Editing a nanobody against a DUF507 protein

The target is a DUF507 domain-containing protein from Candidatus Moranbacteria, and the sequence used here may be just one domain of it. The site is mostly helical, with a short loop near the N-terminus, and mixes hydrophobic side chains with charged ones. The binder is a 124-residue nanobody. All structures and binding outcomes here are computed predictions, not laboratory measurements.

Target sequence: MKQADIKKSLLEELGLSGIPKEKQEQLVVKMTEVLLKRIFLETVNKLDEKNREEYAKMIENNPTPEELDEFLSSRINNYDEMINTIIENFKEEMKKKTENVN

Starting nanobody: QVQLVESGGGLVQTGDSLRLSCAASGRTSRIYAMGWFRQAPGKERELVAAIILLFNYPYYADFAKGRFTISRDNAKNMLYLRMSSLKPEDTAVYYCAAFGYLSAILTPEKVSYWGQGTQVTVSS

The two are predicted to dock like this:
């Protein structure tokens, strides 16, 4: 087995691939919403007051993905690492919750 | 930046199957979902199918359920749409789309990155 070439979905990692499809959908929606919200809040937290004002003005003018990507990458040090850390912490939190339910 | 390149479109007959492919490159760590939209002449772009990457979980528009299958090859950064039982009303330009983590809704207005599109034409 090549560890680097095998990616399990989070549902598989949580042992939830076998629950009813409707329940899987509900969990995917909820978990996705929580994760996106956490990333948004930390993004805002990493911006200082000046950059938050610029961010707010940019968002009001319907920025392109490129404009938004360049702004966030230039103003938040190691932004990709921040996102990855939030995702990994979220995965660990979910694993603990599903262990307690079982 | 994320770049998306579609392929696999073409002219087919009613009842045929066709597989569309989308190659993703660039900062793909910035996206949480990928999908396919389509736009017929004179109509708005509409969702066909999407997949939430972390969960490998698909969603389909009602017209696609039972006929279309979205899938992903994570090792190749490829997204696929297998379309079967094609009908003339499926004629459209099909676009690969990606949603960044700051997008909360799977709608055309919240798409962060678009491909250039591939034409699918289904004849009678």
């Amino acid at each position: 087995m090549k560890q680097a070439d095998i990616k399990k979905s989070l549902l598989e990692e949580l042992g939830l691939s076998g629950i009813p499809k409707e329940k899987q959908e509900q969990l995917v929606v909820k978990m996705t919403e929580v994760l996106l919200k956490r990333i948004f809040l930390e993004t805002v937290n990493k911006l200082d007051e000046k950059n938050r004002e610029e961010y707010a003005k940019m968002i009001e003018n319907n920025p392109t993905p490129e404009e938004l990507d360049e702004f966030l990458s230039s103003r938040i040090n190691n932004y990709d690492e921040m996102i990855n850390t939030i995702i990994e912490n979220f995965k660990e939190e979910m694993k603990k919750k599903t262990e307690n339910v079982n | 930046q994320v770049q998306l390149v579609e392929s696999g479109g073409g002219l087919v007959q009613t009842g045929d199957s066709l597989r569309l492919s989308c190659a993703a490159s660039g900062r793909t760590s910035r996206i949480y979902a990928m999908g396919w939209f389509r736009q017929a002449p004179g109509k708005e772009r509409e969702l066909v199918a999407a997949i939430i990457l972390l969960f490998n979980y698909p969603y389909y528009a009602d017209f696609a359920k039972g006929r279309f299958t979205i899938s992903r090859d994570n090792a190749k950064n490829m997204l696929y749409l297998r379309m079967s039982s094609l009908k003339p009303e499926d004629t459209a330009v099909y676009y690969c789309a990606a949603f960044g983590y700051l997008s909360a809704i799977l709608t055309p207005e919240k798409v962060s990155y678009w491909g250039q599109g591939t034409q699918v034409t289904v004849s009678s």

Residues are numbered sequentially along each chain, not by an antibody scheme. In the starting model, R30 of the nanobody's CDR1 forms salt bridges with target D69 and D80. CDR2 lies along target L10, L11, V28 and M31, while CDR3 reaches target L36, I39, F40, P65, I83 and I87. Each mutant is made from, and compared with, the best design so far, called the template. Edits are always to the nanobody.

What happens with F55->M/Y113->N, in CDR2 and CDR3?

Result: The mutant ranks worse. M55 keeps the phenylalanine's contacts with target L10, L11, V28 and M31. N113 gives up the tyrosine's contact with target P65, and the binder's Q1 and S112 lose hold of target E66 and P65. That loosening may explain the drop, but the two edits are not separated here. The starting design remains the template.

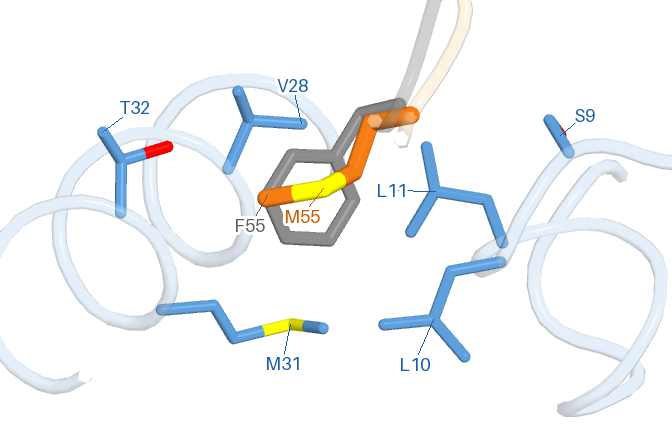
F55->M beside target L10, L11, V28 and M31, with the old side chain gray, the new one orange and target residues blue. Throughout, dashed lines are the polar contacts of just the one model drawn; the text follows the consensus of the predictions, so the two can differ.

How does I52->L/S112->G, also in CDR2 and CDR3, compare?

Result: The modelled interaction gets weaker. I52 rests against target V28, whereas leucine only grazes V28 and T32. Glycine, with no side chain, keeps little of the serine's contact with target P65. Binder F55 trades target L11 for T32, and binder L102 gains target I39 and T43. Either edit could be responsible, and neither is kept.

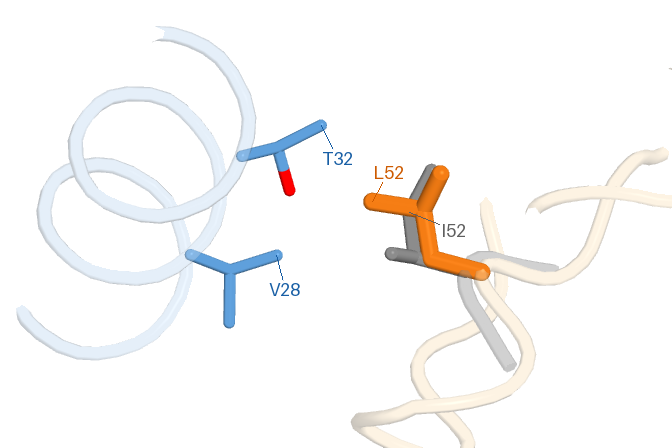
I52->L near target V28 and T32.

What does F55->I do by itself in CDR2?

Result: This edit is expected to reduce affinity. Isoleucine still touches target L10 and V28 but misses L11 and M31. It also takes over the backbone hydrogen bond to target L10 from binder L54. A shorter, branched side chain probably cannot span this hydrophobic patch as the ring does, so F55 stays.

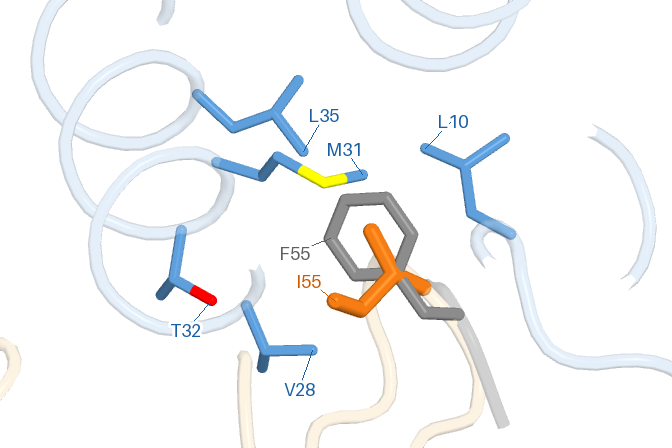
F55->I near target L10, V28 and M31, with the old binder overlaid on the new pose.

How does the model treat Y57->P/L102->I, in CDR2 and CDR3?

Result: The mutant is far less likely to bind, by the model. Y57 hydrogen-bonds to the backbone of target K21 and lies along Q24, E25 and V28, of which proline keeps only V28. Residue 102 moves from target F40 to D69 and L72, and binder Y59 leaves target E25. Proline may distort CDR2, although the two effects cannot be told apart. The template is unchanged.

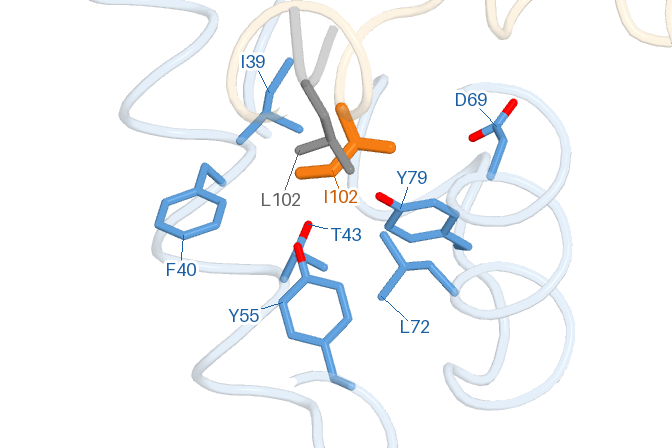
L102->I among target F40, D69 and L72.

What about R30->L/I52->T, in CDR1 and CDR2?

Result: It ranks worse and is dropped. Leucine touches target D80 and I83 but cannot reproduce the arginine's salt bridges to D69 and D80 or its hydrogen bond to S73. The smaller, more polar T52 lets go of target V28. Removing a positive charge from between acidic residues is a plausible cost, though the threonine may contribute too.

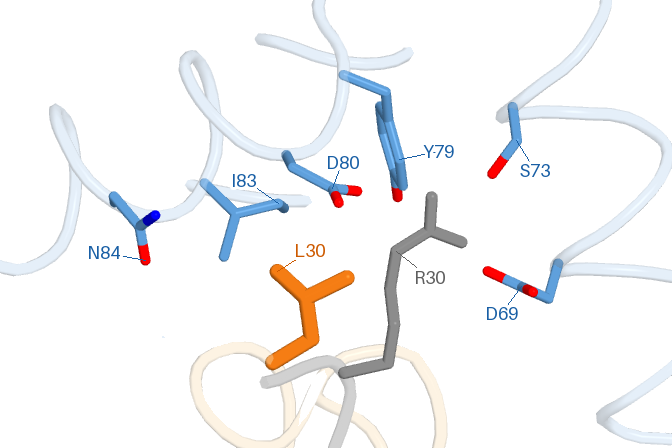
R30->L near target D69, S73, D80 and I83.

What follows from P108->A/S112->T, both in CDR3?

Result: The pair is expected to enhance affinity. Neither proline nor alanine at 108 makes a lasting contact with the target. T112, a methyl group larger than serine, keeps target P65 and adds E66. Next to it, Y113 gains target E66 and a hydrogen bond to D69, while binder Q1 loses E66. The loop seems to sit more snugly on this helix, through either edit or both. This mutant becomes the template.

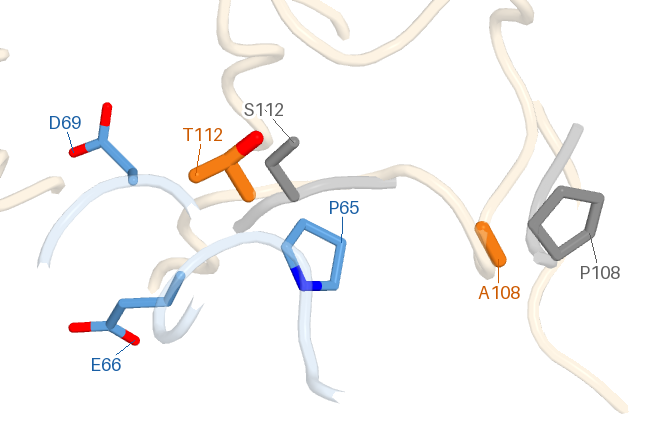
P108->A/S112->T with target P65, E66 and D69.

How does Y32->W/Y57->K, in CDR1 and CDR2, fare?

Result: The modelled interaction gets stronger. W32 meets target T32 and L36, as the tyrosine does. K57 stays beside target E25 and V28 without the hydrogen bond to K21, and binder I52 and Y59 lose their contacts. These changes do not explain the gain, though a broader ring at 32 or a positive charge near target E25 might help. Both edits enter the template, in which binder L102 lies against target L68.

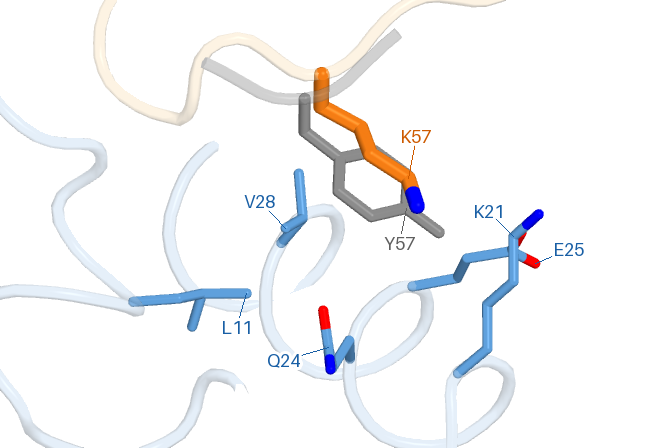
Y57->K beside target K21, E25 and V28.

What is the effect of L102->W/V111->L in CDR3?

Result: The mutant ranks far worse. Tryptophan keeps target L68 and adds L72, and residue 111 goes from brushing target P65 to touching L68. Meanwhile binder T112 loses target P65, E66 and D69. The extra bulk may push that part of the loop off the helix, and a new salt bridge from binder R27 to target D69 does not make up the difference. Both edits are discarded.

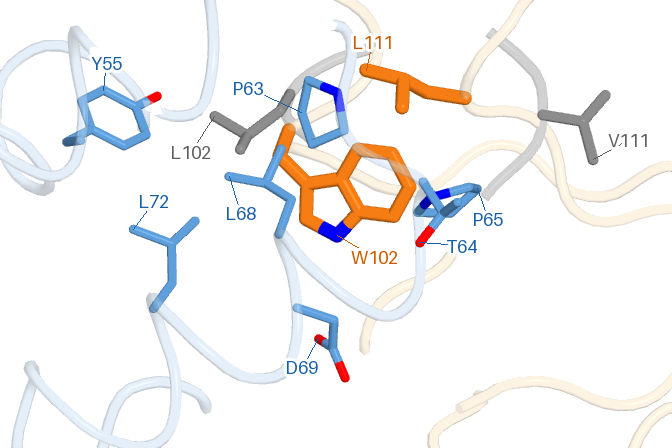
L102->W/V111->L near target P65, L68 and L72.

What does L102->T do alone?

Result: Predicted affinity stays about the same. Threonine holds the leucine's contact with target L68 and also touches D69. A small, partly polar residue apparently serves as well here, which suggests that this position depends little on hydrophobic bulk. The template keeps L102.

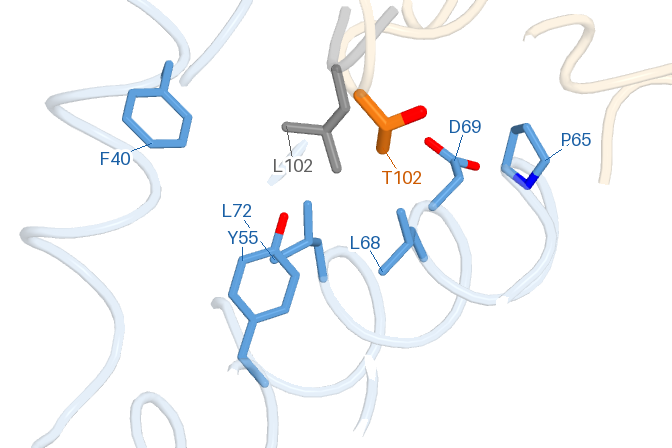
L102->T beside target L68 and D69.

And Y101->R, one position earlier in CDR3?

Result: The modelled interaction gets much weaker. The tyrosine sits among target L36, I39, I83 and I87, and arginine abandons them all for P65 and L68. Binder L102 shifts to target L35 and L36, and binder W32 loses L36. The likely reason is that a charged side chain is costly to bury in this hydrophobic pocket. Y101 is retained.

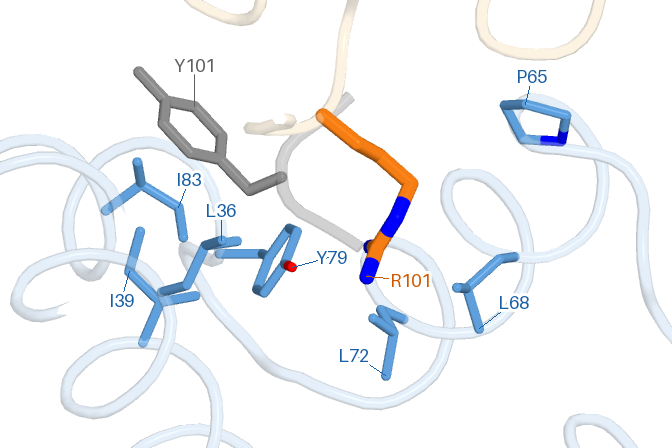
Y101->R with target L36, I39, P65, L68 and I83.

How does F55->S in CDR2 turn out?

Result: It is expected to reduce affinity sharply. Serine touches only target V28, giving up L10, L11, M31 and the backbone hydrogen bond to S9 that F55 makes in this template. The drop is larger than with isoleucine, consistent with a patch that wants a large nonpolar cover. The edit is rejected.

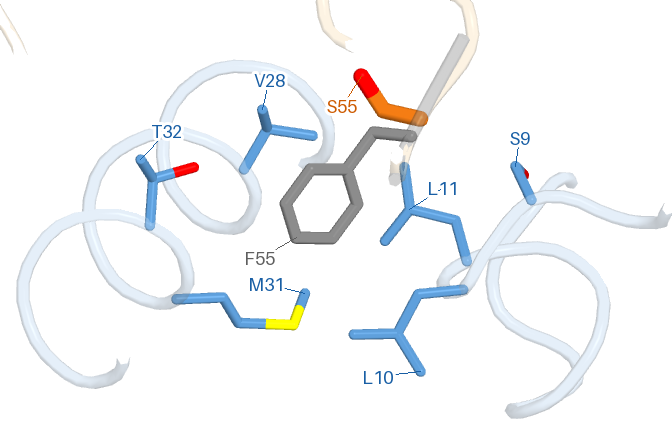
F55->S near target S9, L10, L11, V28 and M31.

What comes of R30->K/L54->F, in CDR1 and CDR2?

Result: By the model, this mutant is much less likely to bind. Lysine keeps target D69 and S73, but its other salt bridge switches from D80 to E70. F54 preserves the backbone hydrogen bond to target L10, while its side chain leaves L10 for L35 and I87. Both edits look conservative, yet each changes partners, and either could account for the loss. Neither is carried forward.

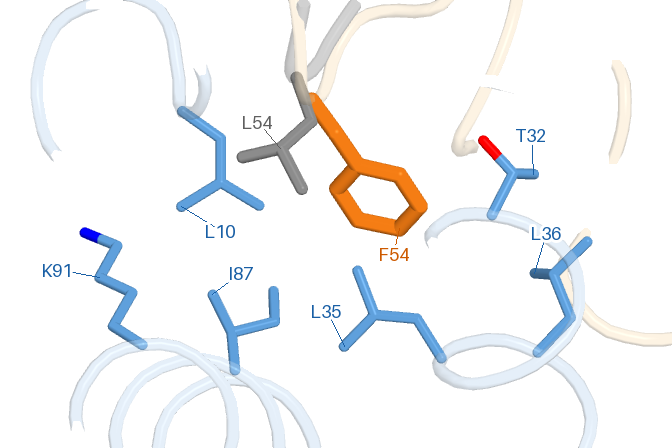
L54->F near target L10, L35 and I87.

What does Y113->N do on its own in CDR3?

Result: The mutant ranks worse. In this template the tyrosine lies against target E66 and hydrogen-bonds to D69. Asparagine can form hydrogen bonds too, but it is probably too short here and makes no stable contact. This suggests that the same edit contributes to the loss in F55->M/Y113->N, although the template differs. Y113 stays.

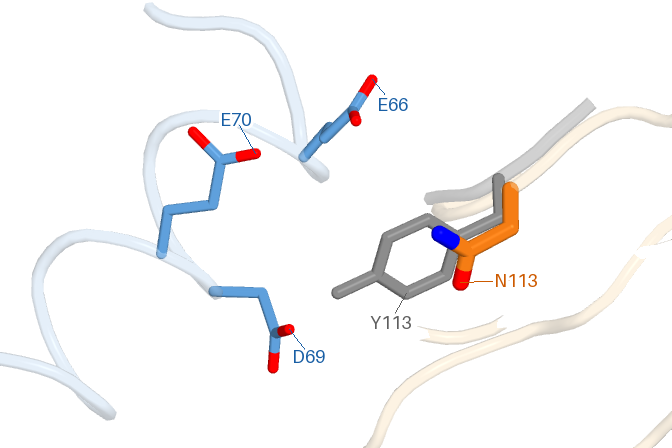
Y113->N near target E66 and D69.

How does Y101->L in CDR3 compare with the template?

Result: The modelled interaction gets weaker. Leucine stays in the pocket with target L36, I39 and I83 but falls short of I87. Binder R30 also loses its hydrogen bond to target S73. The penalty is milder than for arginine, suggesting that nonpolar character matters and that the ring's reach adds to it. The tyrosine is kept.

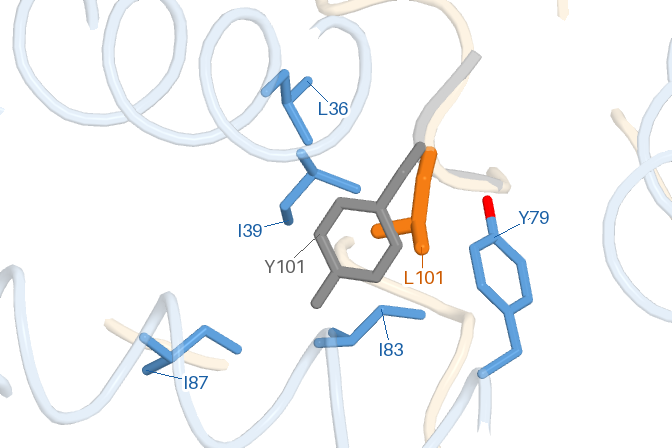
Y101->L among target L36, I39, I83 and I87.

What happens with N56->E in CDR2?

Result: The ranking hardly moves. Asparagine only skims target S9, and the longer glutamate makes firmer contact with it. The new charge finds no salt-bridge partner, and the position seems too peripheral to matter much. The template is unchanged.

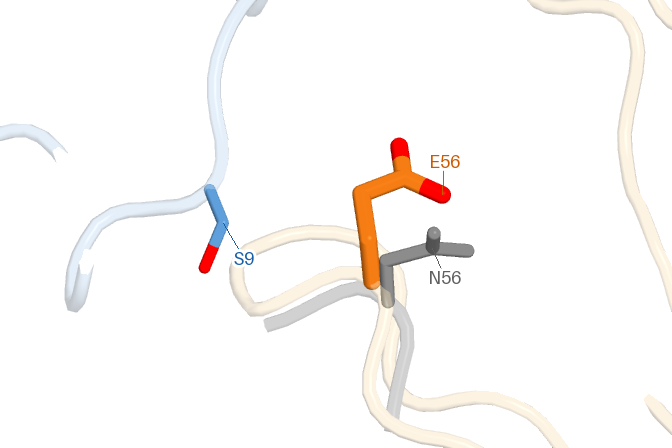
N56->E beside target S9.

What is the outcome of G100->A in CDR3?

Result: The mutant is more likely to bind, by the model. Glycine makes no lasting contact, whereas alanine reaches target D69. Binder R30 exchanges its hydrogen bond to target S73 for contact with Y79. The added methyl group may fill a small gap, and may also steady the backbone next to binder Y101. This mutant becomes the template.

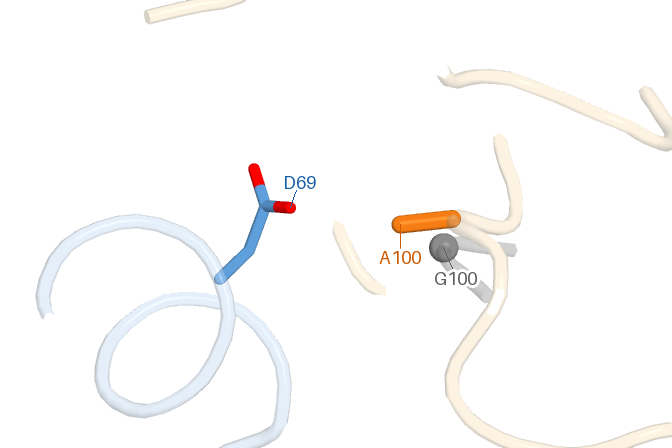
G100->A beside target D69.

How does N56->D in CDR2 fare?

Result: Predicted affinity is essentially unchanged. Aspartate has nearly the shape of asparagine and skims target S9 just as lightly. As with glutamate, a negative charge appears to be neither rewarded nor penalized here. The template keeps N56.

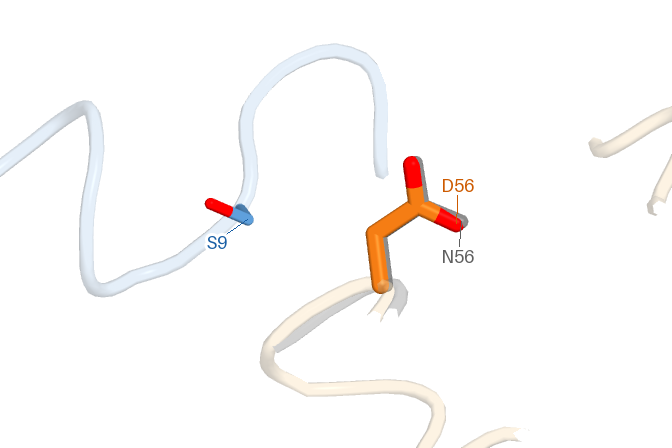
N56->D beside target S9.

What about N56->D/A104->S, in CDR2 and CDR3?

Result: The mutant ranks level with the template and is not adopted. D56 again only skims target S9. A104 lightly brushes target T32 and L36, and serine does likewise while also nearing E33. Since N56->D is neutral alone, the added hydroxyl at 104 seems to make little difference either.

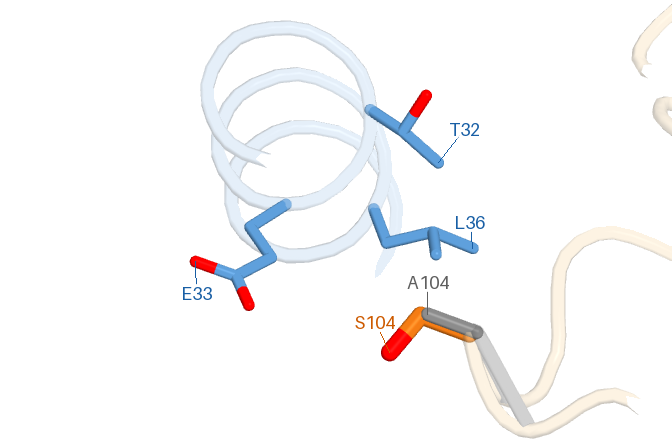
A104->S near target T32, E33 and L36.

What does N56->D/F99->P, in CDR2 and CDR3, do?

Result: The modelled interaction gets far weaker. D56 sits closer to target S9, and residue 99 has no consistent target contact before or after. Yet the nanobody settles into a different position: L54 loses target L10, backbone hydrogen bond included, and F55 loses target L11. Binder R27 gains target D69 and S73, without rescuing the result. Because N56->D is neutral alone, proline is the likely cause, perhaps by reshaping the base of CDR3. The template stands.

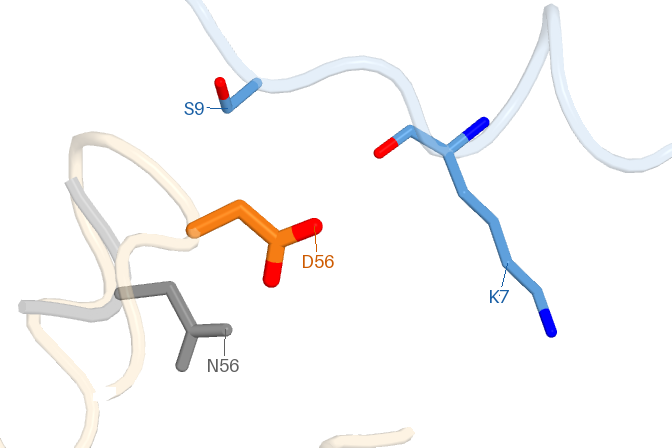
N56->D near target K7 and S9.

The best design overall carries Y32->W/Y57->K/G100->A/P108->A/S112->T. It ranks far better than the starting nanobody, and its interface is predicted with confidence.

Final nanobody: QVQLVESGGGLVQTGDSLRLSCAASGRTSRIWAMGWFRQAPGKERELVAAIILLFNKPYYADFAKGRFTISRDNAKNMLYLRMSSLKPEDTAVYYCAAFAYLSAILTAEKVTYWGQGTQVTVSS

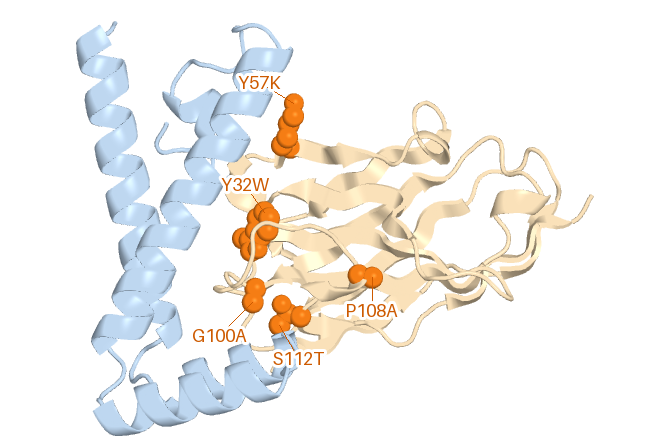
The whole final complex, with the target pale blue, the binder pale orange and side chains that differ from the start as orange spheres.

The predictions favor a binder that covers two hydrophobic areas of this target with aromatic side chains. F55 spans target L10, L11, V28 and M31, next to the backbone hydrogen bond between binder L54 and target L10. Y101 fills the pocket of target L36, I39, I83 and I87. Smaller aliphatic replacements lower predicted affinity at both positions, and serine at 55 or arginine at 101 lowers it much more.

On the target's acidic face, the favored arrangement has binder R30 bridging D69 and D80, with binder R27 also pairing with D80 in the final model. The evidence for arginine at 30 comes only from double mutants. Around target P65, E66 and D69, the predictions favor alanine over glycine at binder position 100 and a long, hydrogen-bonding tyrosine at 113. T112, A108, W32 and K57 belong to improved designs, but each arrives with a second edit.

Binder positions 56, 102 and 104 tolerate modest polar changes with no predicted gain. The changes to avoid are shrinking the aromatic anchors, placing charge in the hydrophobic pocket and putting proline at 99. Proline at 57 and added bulk at 54, 102 or 111 also call for caution, since each appears in a double mutant that ranks far worse.